Biochemist: The target is a PilT domain protein from Actinomycetes: MSGYVLDDLALSAGLAGTGSEHHRRELSRLLRGAIDGGPALDVPALCLAEATAARPAIAGHLADIIAVAPAGAIDICGLTRTGYLGTLRSHNPHLDWPASHAAMLALATGLPVLTVDSDRYGGVPVNVLSL

The starting binder is an antibody Fv, numbered sequentially along each chain: VH: QVQLTESGPGLVAPSQSLSITCTVSGFSLTKYQVHWVRQPPGKGLEWLVVIRYDGITRYNSALKSRLSISKDNSKSQVFLKMNSLQTDDTAMYYCARGAYMLYWGQGTTLTVSS VL: DIELTQSPATLSVTPGDSVSLSCRASQSVLFMLHWYQQKSHESPRLLIKYIEELVSGIPSRFSGSGSGTDFTLSINSVETEDFGMYFCQQGHRLPTTFGGGTKLEIK

The predicted pose of the binder on its target:
């Protein structure tokens, strides 16, 4: 198991031009690592959409990085198993759709979720790491 | 051992088309993207295009109307075509691999001259 | 497009001198700034990736620094093999772009 699920809060904190220096450095380290053959980064599509709605430049920036990254290094993960996604949110009503997508991917892959709000996923049996 | 090798026509007349091939070894085109970069004599480097491992392409917008890139994964070859050549397309043409370009071919010279 | 401006255009030095080459970006390139050396009739050679990470096999007299839009390549005690062209490259946005280069030449 080698990789992370990046949620919308991690994307925003790490890729925003005015974000925390710590968050920018840590996401930079992860992106460089993934490009160089280290742990992969899975970005739930709903998390990218949420982060992009708040800051439109994020989608273009990430797309350009992905365009030059090797296969499997950084993936935007589309919606599959939407019934399961809905059921997960029904049982965990505090999750918004981006968090539900990240949780579903983490459950399916066994990968930890990287976020800036580790309490977001309370009650869901996923590993959560702070960015 | 990662290698990239360019081959092309050398001399081409204006208005004709360039076709050049990058043959790769030591890695799979299903894993890594390949770029084309050119360098006019005595000048700097200009990025042209990338083809991703999955076949998606991204072009330098200034040139995209004249550029076409494709590949054959099984032959380990990447193909660049450029149409409507002019004398200012005279350059060394390189293929390279990576987000930062650690591996470069030796280059192939294109001269566009009557 | 992100423009990279390198200065000076030419740097004339004696072997043993220490030098710094500047690369300035028209907008932030975050961590995606790389440095290349190119000798006459050769392909570019990657020296430094990600602002400051020395590539395996590159002598430790090379180093990089900077952040955001302002970057420096430093060569501590230039050797005769170091003369040639130096380019910076940004990989933050496509089209990826290169600086115009700094020529390091013998005085």
């Amino acid at each position: 198991m080698s990789g992370y699920v990046l949620d919308d809060l991690a994307l925003s904190a790490g890729l925003a031009g005015t974000g925390s220096e710590h968050h920018r450095r840590e996401l930079s380290r992860l992106l460089r690592g993934a490009i160089d053959g280290g742990p992969a980064l899975d970005v739930p599509a709903l998390c990218l959409a949420e982060a992009t709605a708040a800051r439109p430049a994020i989608a273009g920036h990430l797309a350009d990085i992905i365009a030059v990254a090797p296969a499997g290094a950084i993936d935007i993960c589309g919606l599959t198993r939407t019934g399961y996604l809905g059921t997960l949110r029904s049982h965990n009503p505090h999750l918004d759709w981006p968090a539900s997508h990240a949780a579903m991917l983490a459950l399916a892959t066994g990968l930890p979720v990287l976020t800036v709000d580790s309490d977001r996923y309370g009650g869901v049996p996923v590993n959560v790491l702070s960015l | 051992q990662v290698q990239l090798t360019e081959s092309g026509p050398g001399l081409v007349a204006p208005s004709q088309s360039l076709s050049i091939t990058c043959t790769v070894s030591g890695f799979s085109l299903t894993k890594y993207q390949v770029h084309w970069v050119r360098q006019p004599p005595g000048k700097g480097l200009e990025w042209l295009v990338v083809i991703r491992y999955d076949g998606i392409t991204r072009y330098n917008s200034a040139l995209k109307s004249r550029l076409s890139i494709s590949k054959d994964n099984s032959k380990s070859q990447v193909f660049l075509k450029m149409n409507s050549l002019q004398t200012d397309d005279t350059a060394m043409y390189y293929c390279a691999r990576g987000a930062y370009m650690l591996y470069w071919g030796q280059g192939t010279t294109l001269t566009v001259s009557s | 497009d992100i423009e990279l401006t390198q200065s000076p255009a030419t740097l004339s030095v004696t072997p043993g001198d220490s030098v710094s080459l500047s690369c300035r970006a028209s907008q932030s390139v975050l961590f995606m700034l790389h440095w290349y050396q190119q000798k006459s009739h050769e392909s570019p050679r990657l020296l430094i990736k990600y602002i400051e990470e020395l590539v395996s096999g590159i002598p430790s007299r090379f180093s990089g620094s900077g952040s955001g839009t302002d970057f420096t390549l430093s060569i501590n005690s230039v050797e005769t093999e170091d003369f040639g062209m130096y380019f910076c490259q940004q990989g933050h946005r496509l089209p990826t772009t290169f600086g115009g280069g700094t020529k390091l030449e013998i005085k």

Where do they meet?

Structural biologist: At two helical stretches of the target, S28 to D36 and H61 to V68, and the loop from A69 to A71. All structures and binding outcomes here are computed, with no experiments behind them.

Biochemist: Does heavy-chain R58Y + light-chain L33F sacrifice binding strength?

Structural biologist: No, predicted strength is about the same. Heavy-chain 58 trades a salt bridge with target D64 for a glancing contact with A67, so that bridge seems dispensable. Light-chain 33 makes no steady contact either way. The start remains the running best.

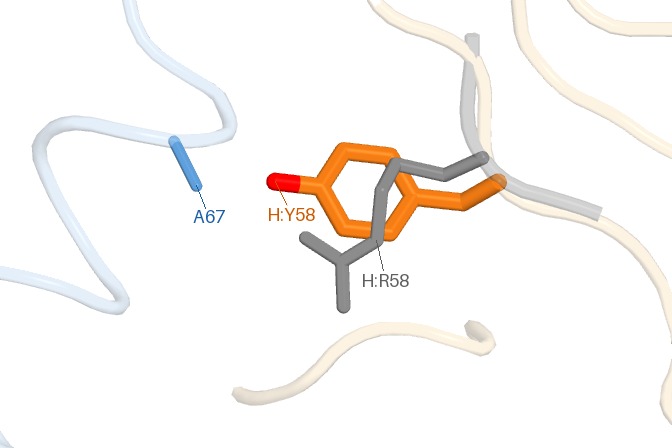
Heavy-chain R58Y near target A67, with the old side chain overlaid in gray, the new in orange and the target in blue. Each close-up shows one of several predicted models, with close polar atoms joined by dashes; a bond that most other predictions lack is treated as absent in the text.

Biochemist: Does binding survive heavy-chain Q33N+R58Y intact?

Structural biologist: Yes, and it is predicted to improve. Glutamine hydrogen-bonds to the target's V68 backbone; asparagine engages the backbones of both V68 and A69. The shorter amide may fit this helix end better, though it isn't tested alone. Light-chain M32 also gains packing against target I35. This becomes the running best.

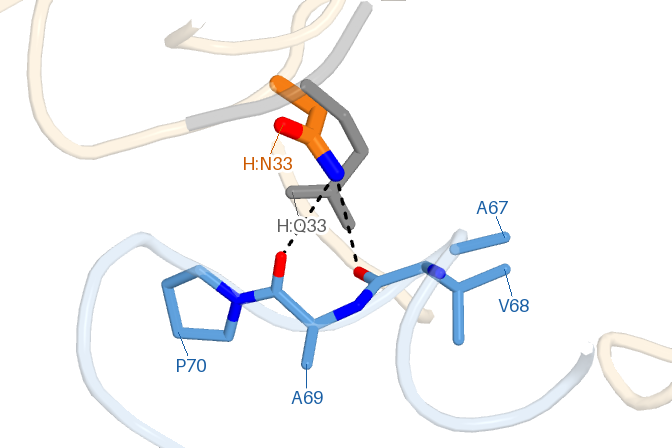
Heavy-chain Q33N beside target A67 to P70.

Biochemist: Is heavy-chain K31Q+Y32L+Y100R worth pursuing?

Structural biologist: No, predicted binding is far worse. The original residues contact target A71, P70 and D36, respectively. Removing two aromatic rings may cost packing, but the candidate cannot be placed reliably, so its contacts are unknown.

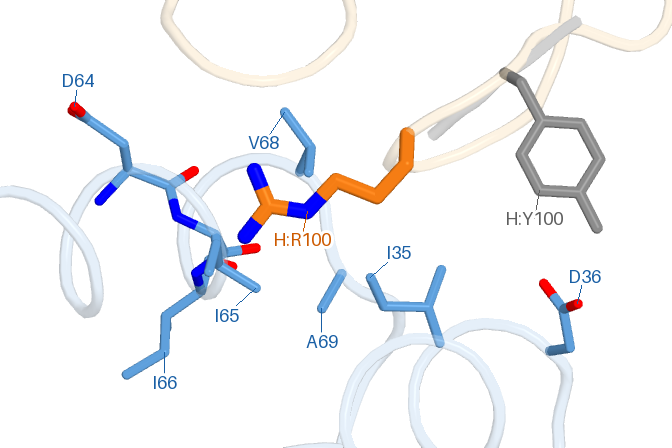
Heavy-chain Y100R overlaid on the earlier pose, near target I35, D36 and V68.

Biochemist: Does heavy-chain Y53F + light-chain F31Y+Y50P sacrifice strength?

Structural biologist: Yes, modelled binding weakens. Light-chain F31 lies against target S28, L31, R32 and I65; tyrosine shifts toward E21, R24 and R25, perhaps because its hydroxyl needs a polar partner. Proline at light-chain 50 keeps contact with target R32 but loses D36. Heavy-chain 53 retains its loop packing.

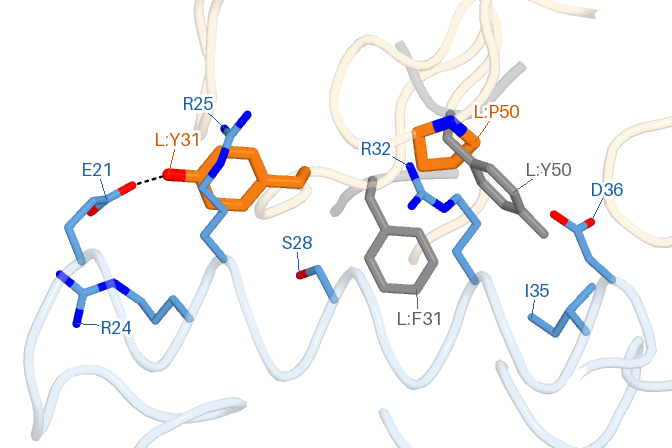
Light-chain F31Y+Y50P with target E21, R24, R25, R32 and D36.

Biochemist: Does binding survive heavy-chain Y32R + light-chain F31Y+Y50L?

Structural biologist: No, it weakens sharply in the prediction, leaving no trustworthy pose. Rings that rested on target P70, R32 and D36 are gone, and the one against L31 gains a hydroxyl. Any of these could contribute.

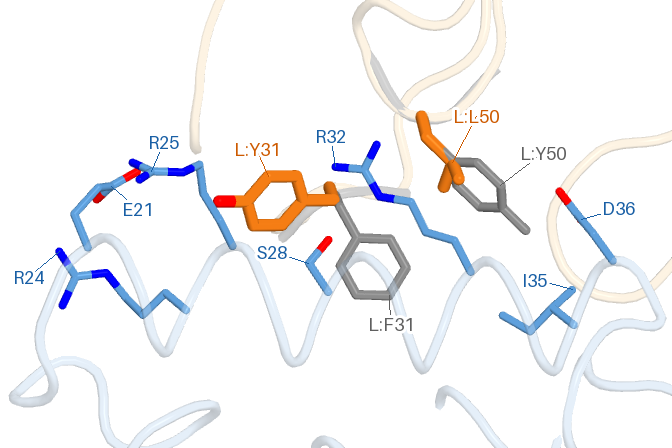
Light-chain F31Y+Y50L overlaid on the earlier pose, near target S28, R32 and D36.

Biochemist: Is heavy-chain Y100F + light-chain F31L+K49L worth pursuing?

Structural biologist: No, it is expected to bind far worse. Its placement is uncertain, but the changes remove two polar partners of target D36: the tyrosine's hydroxyl and the lysine's charge. Leucine also offers the neighboring helix surface less to pack against than phenylalanine.

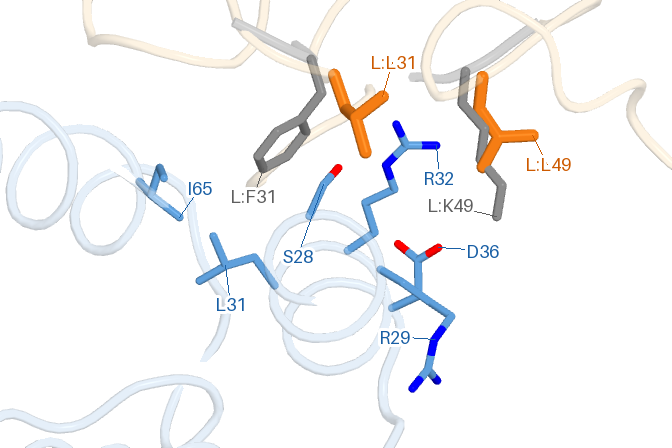
Light-chain F31L+K49L overlaid on the earlier pose, near target L31, R32 and D36.

Biochemist: Does heavy-chain Y100W + light-chain F31H+Y50F cost binding strength?

Structural biologist: Yes, the predicted loss is large, and the new contacts are unresolved. All three positions stay aromatic, so rings alone seem insufficient. Both hydroxyls that bonded to target D36 disappear, and histidine is a more polar partner for target L31.

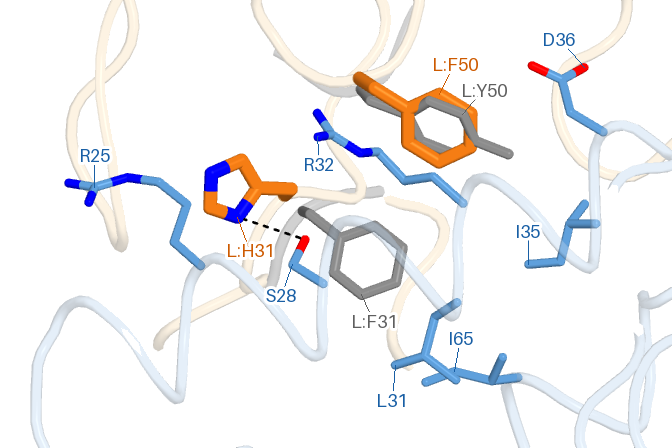
Light-chain F31H+Y50F with target L31, R32 and D36.

Biochemist: Does binding come through heavy-chain Y53R+Y58G+Y100F intact?

Structural biologist: No, computed binding is far weaker, with no dependable arrangement. Arginine may suit the target's nonpolar P70 and A71 poorly, glycine may loosen the binder's loop, and phenylalanine cannot hydrogen-bond to target D36.

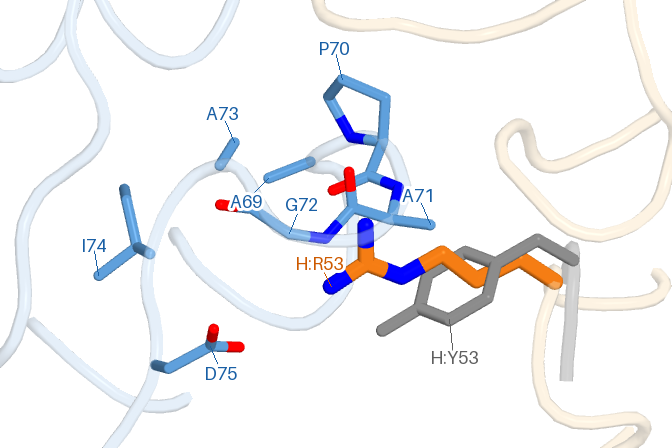
Heavy-chain Y53R overlaid on the earlier pose, near target A69 to D75.

Biochemist: Is heavy-chain R52I + light-chain E53Y+H92P worth taking further?

Structural biologist: No, predicted binding is far worse. Isoleucine loses arginine's hydrogen bonds to the target's I66 and A67 backbones. Tyrosine replaces a salt bridge to target R32 with a hydrogen bond and packing, and light-chain E52 loses its bridge too. Proline's new packing on target D64 and I65 apparently cannot compensate.

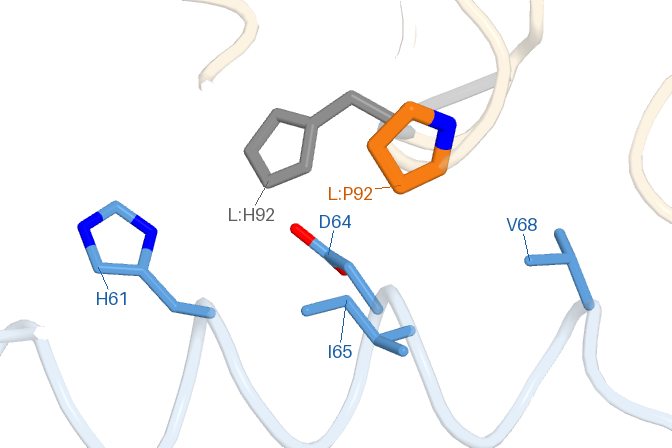
Light-chain H92P with target H61, D64, I65 and V68.

Biochemist: Does heavy-chain Y53V+Y100W + light-chain F31Y sacrifice strength?

Structural biologist: Yes, predicted strength falls steeply. Valine offers target P70 and A71 less surface, while the larger rings may fit poorly near D36 and L31. Without a credible pose, that remains conjecture.

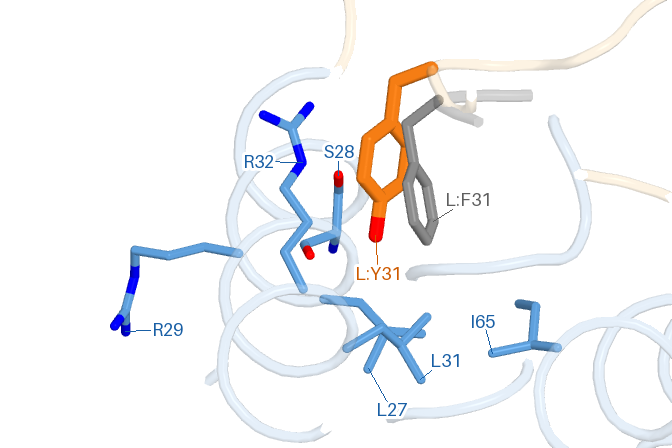
Light-chain F31Y overlaid on the earlier pose, near target S28, L31, R32 and I65.

Biochemist: Does binding survive heavy-chain Y53H+Y100T + light-chain H92N?

Structural biologist: Yes, essentially intact in the model. Histidine keeps the packing on target P70 and A71, and light-chain 92 stays peripheral. Threonine only grazes target D36, so heavy-chain Y100's hydrogen bond appears nonessential here. The running best is unchanged.

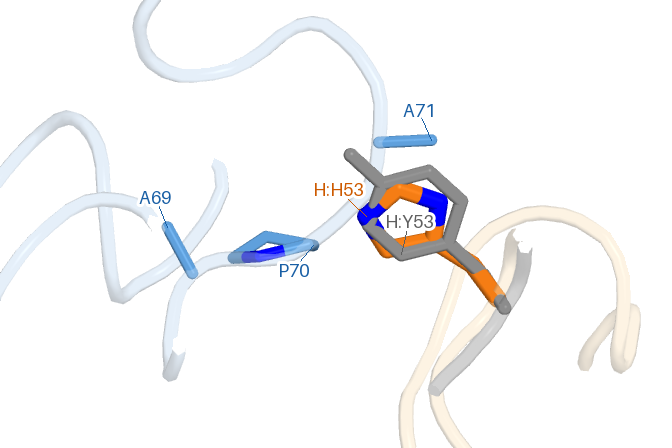
Heavy-chain Y53H with target A69, P70 and A71.

Biochemist: Is heavy-chain R52L + light-chain Y50L worth pursuing?

Structural biologist: No, it is predicted to bind far worse and has no reliable placement. Leucine side chains cannot reproduce arginine's hydrogen bonds to the target backbone or tyrosine's to target D36, which may explain the loss.

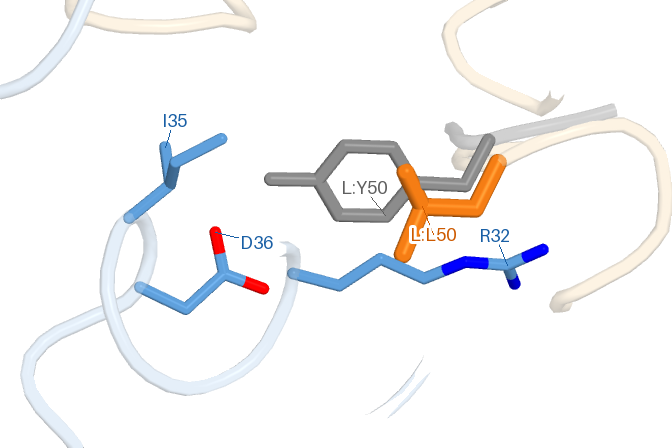
Light-chain Y50L overlaid on the earlier pose, near target R32, I35 and D36.

Biochemist: Does heavy-chain Y53H + light-chain V55I+R93K sacrifice strength?

Structural biologist: No, predicted strength improves, making this the running best. Histidine preserves the loop packing, lysine preserves a salt bridge to target D64, and light-chain 55 still has no steady contact. Light-chain L94 gains packing on target A67, but the contacts don't clearly explain the improvement.

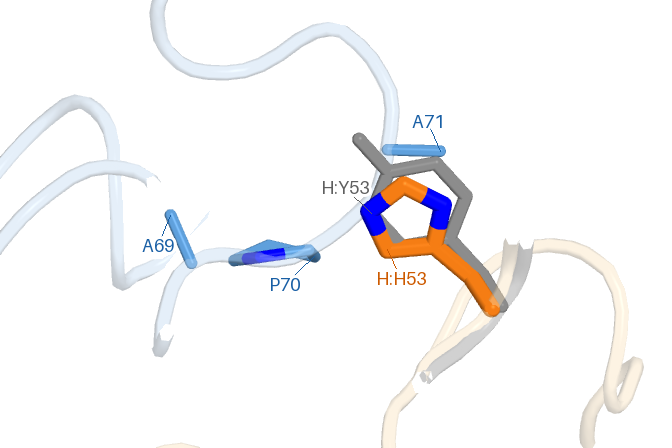
Heavy-chain Y53H beside target A69 to A71.

Biochemist: Does binding survive light-chain L30F+H92N+K93G intact?

Structural biologist: Yes, and modelled binding improves, so these changes are kept. Phenylalanine rests on target H61 as leucine did, and asparagine makes only marginal contact. Glycine exchanges the salt bridge with target D64 for a backbone-to-backbone hydrogen bond, perhaps by letting the loop approach closer. No single change can be credited.

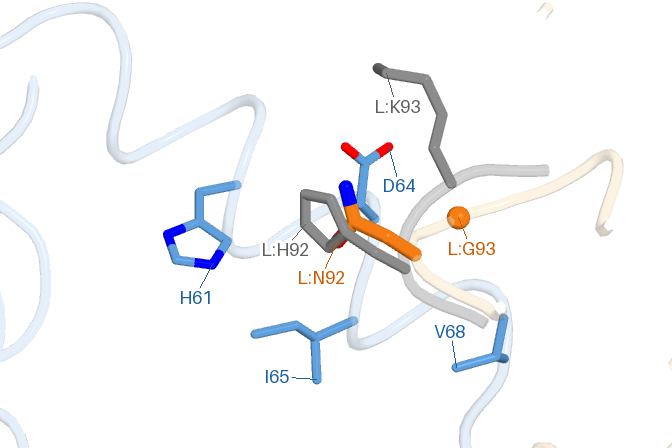
Light-chain H92N+K93G with target H61, D64, I65 and V68.

Biochemist: Which design is best overall?

Structural biologist: The one carrying heavy-chain Q33N+Y53H+R58Y and light-chain L30F+V55I+H92N+R93G, predicted to bind far better than the start: VH: QVQLTESGPGLVAPSQSLSITCTVSGFSLTKYNVHWVRQPPGKGLEWLVVIRHDGITYYNSALKSRLSISKDNSKSQVFLKMNSLQTDDTAMYYCARGAYMLYWGQGTTLTVSS VL: DIELTQSPATLSVTPGDSVSLSCRASQSVFFMLHWYQQKSHESPRLLIKYIEELISGIPSRFSGSGSGTDFTLSINSVETEDFGMYFCQQGNGLPTTFGGGTKLEIK

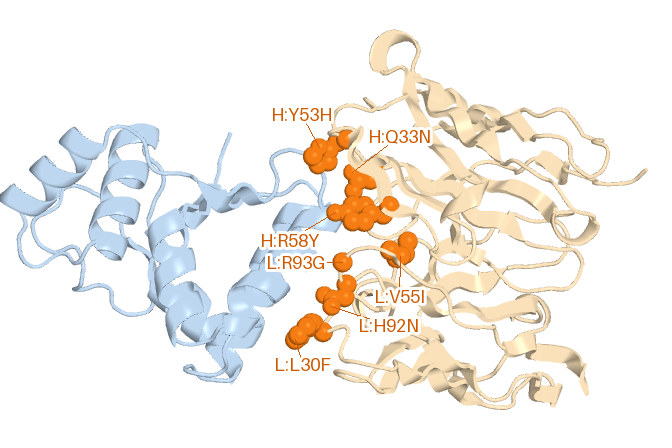
The final complex, with the target pale blue, the binder pale orange and changed side chains as orange spheres.

Biochemist: What does this target want from a binder?

Structural biologist: Along target S28 to D36, the predictions favor light-chain F31's nonpolar ring, Y50's ring and hydroxyl, and complementary charges: light-chain K49 for target D36, and light-chain E52 and E53 for target R32.

From target D64 to A71, they favor hydrogen bonds to the backbone, supplied by the heavy-chain N33 and R52 side chains and the backbones of heavy-chain K31 and light-chain G93. Rings at heavy-chain 32 and 53 cover target P70. Salt bridges to target D64 look optional.

Avoid replacing light-chain F31, light-chain Y50 or heavy-chain R52, or stripping several partners from target D36 at once. Every such candidate is predicted to bind worse, though each carries multiple changes, so individual blame remains uncertain.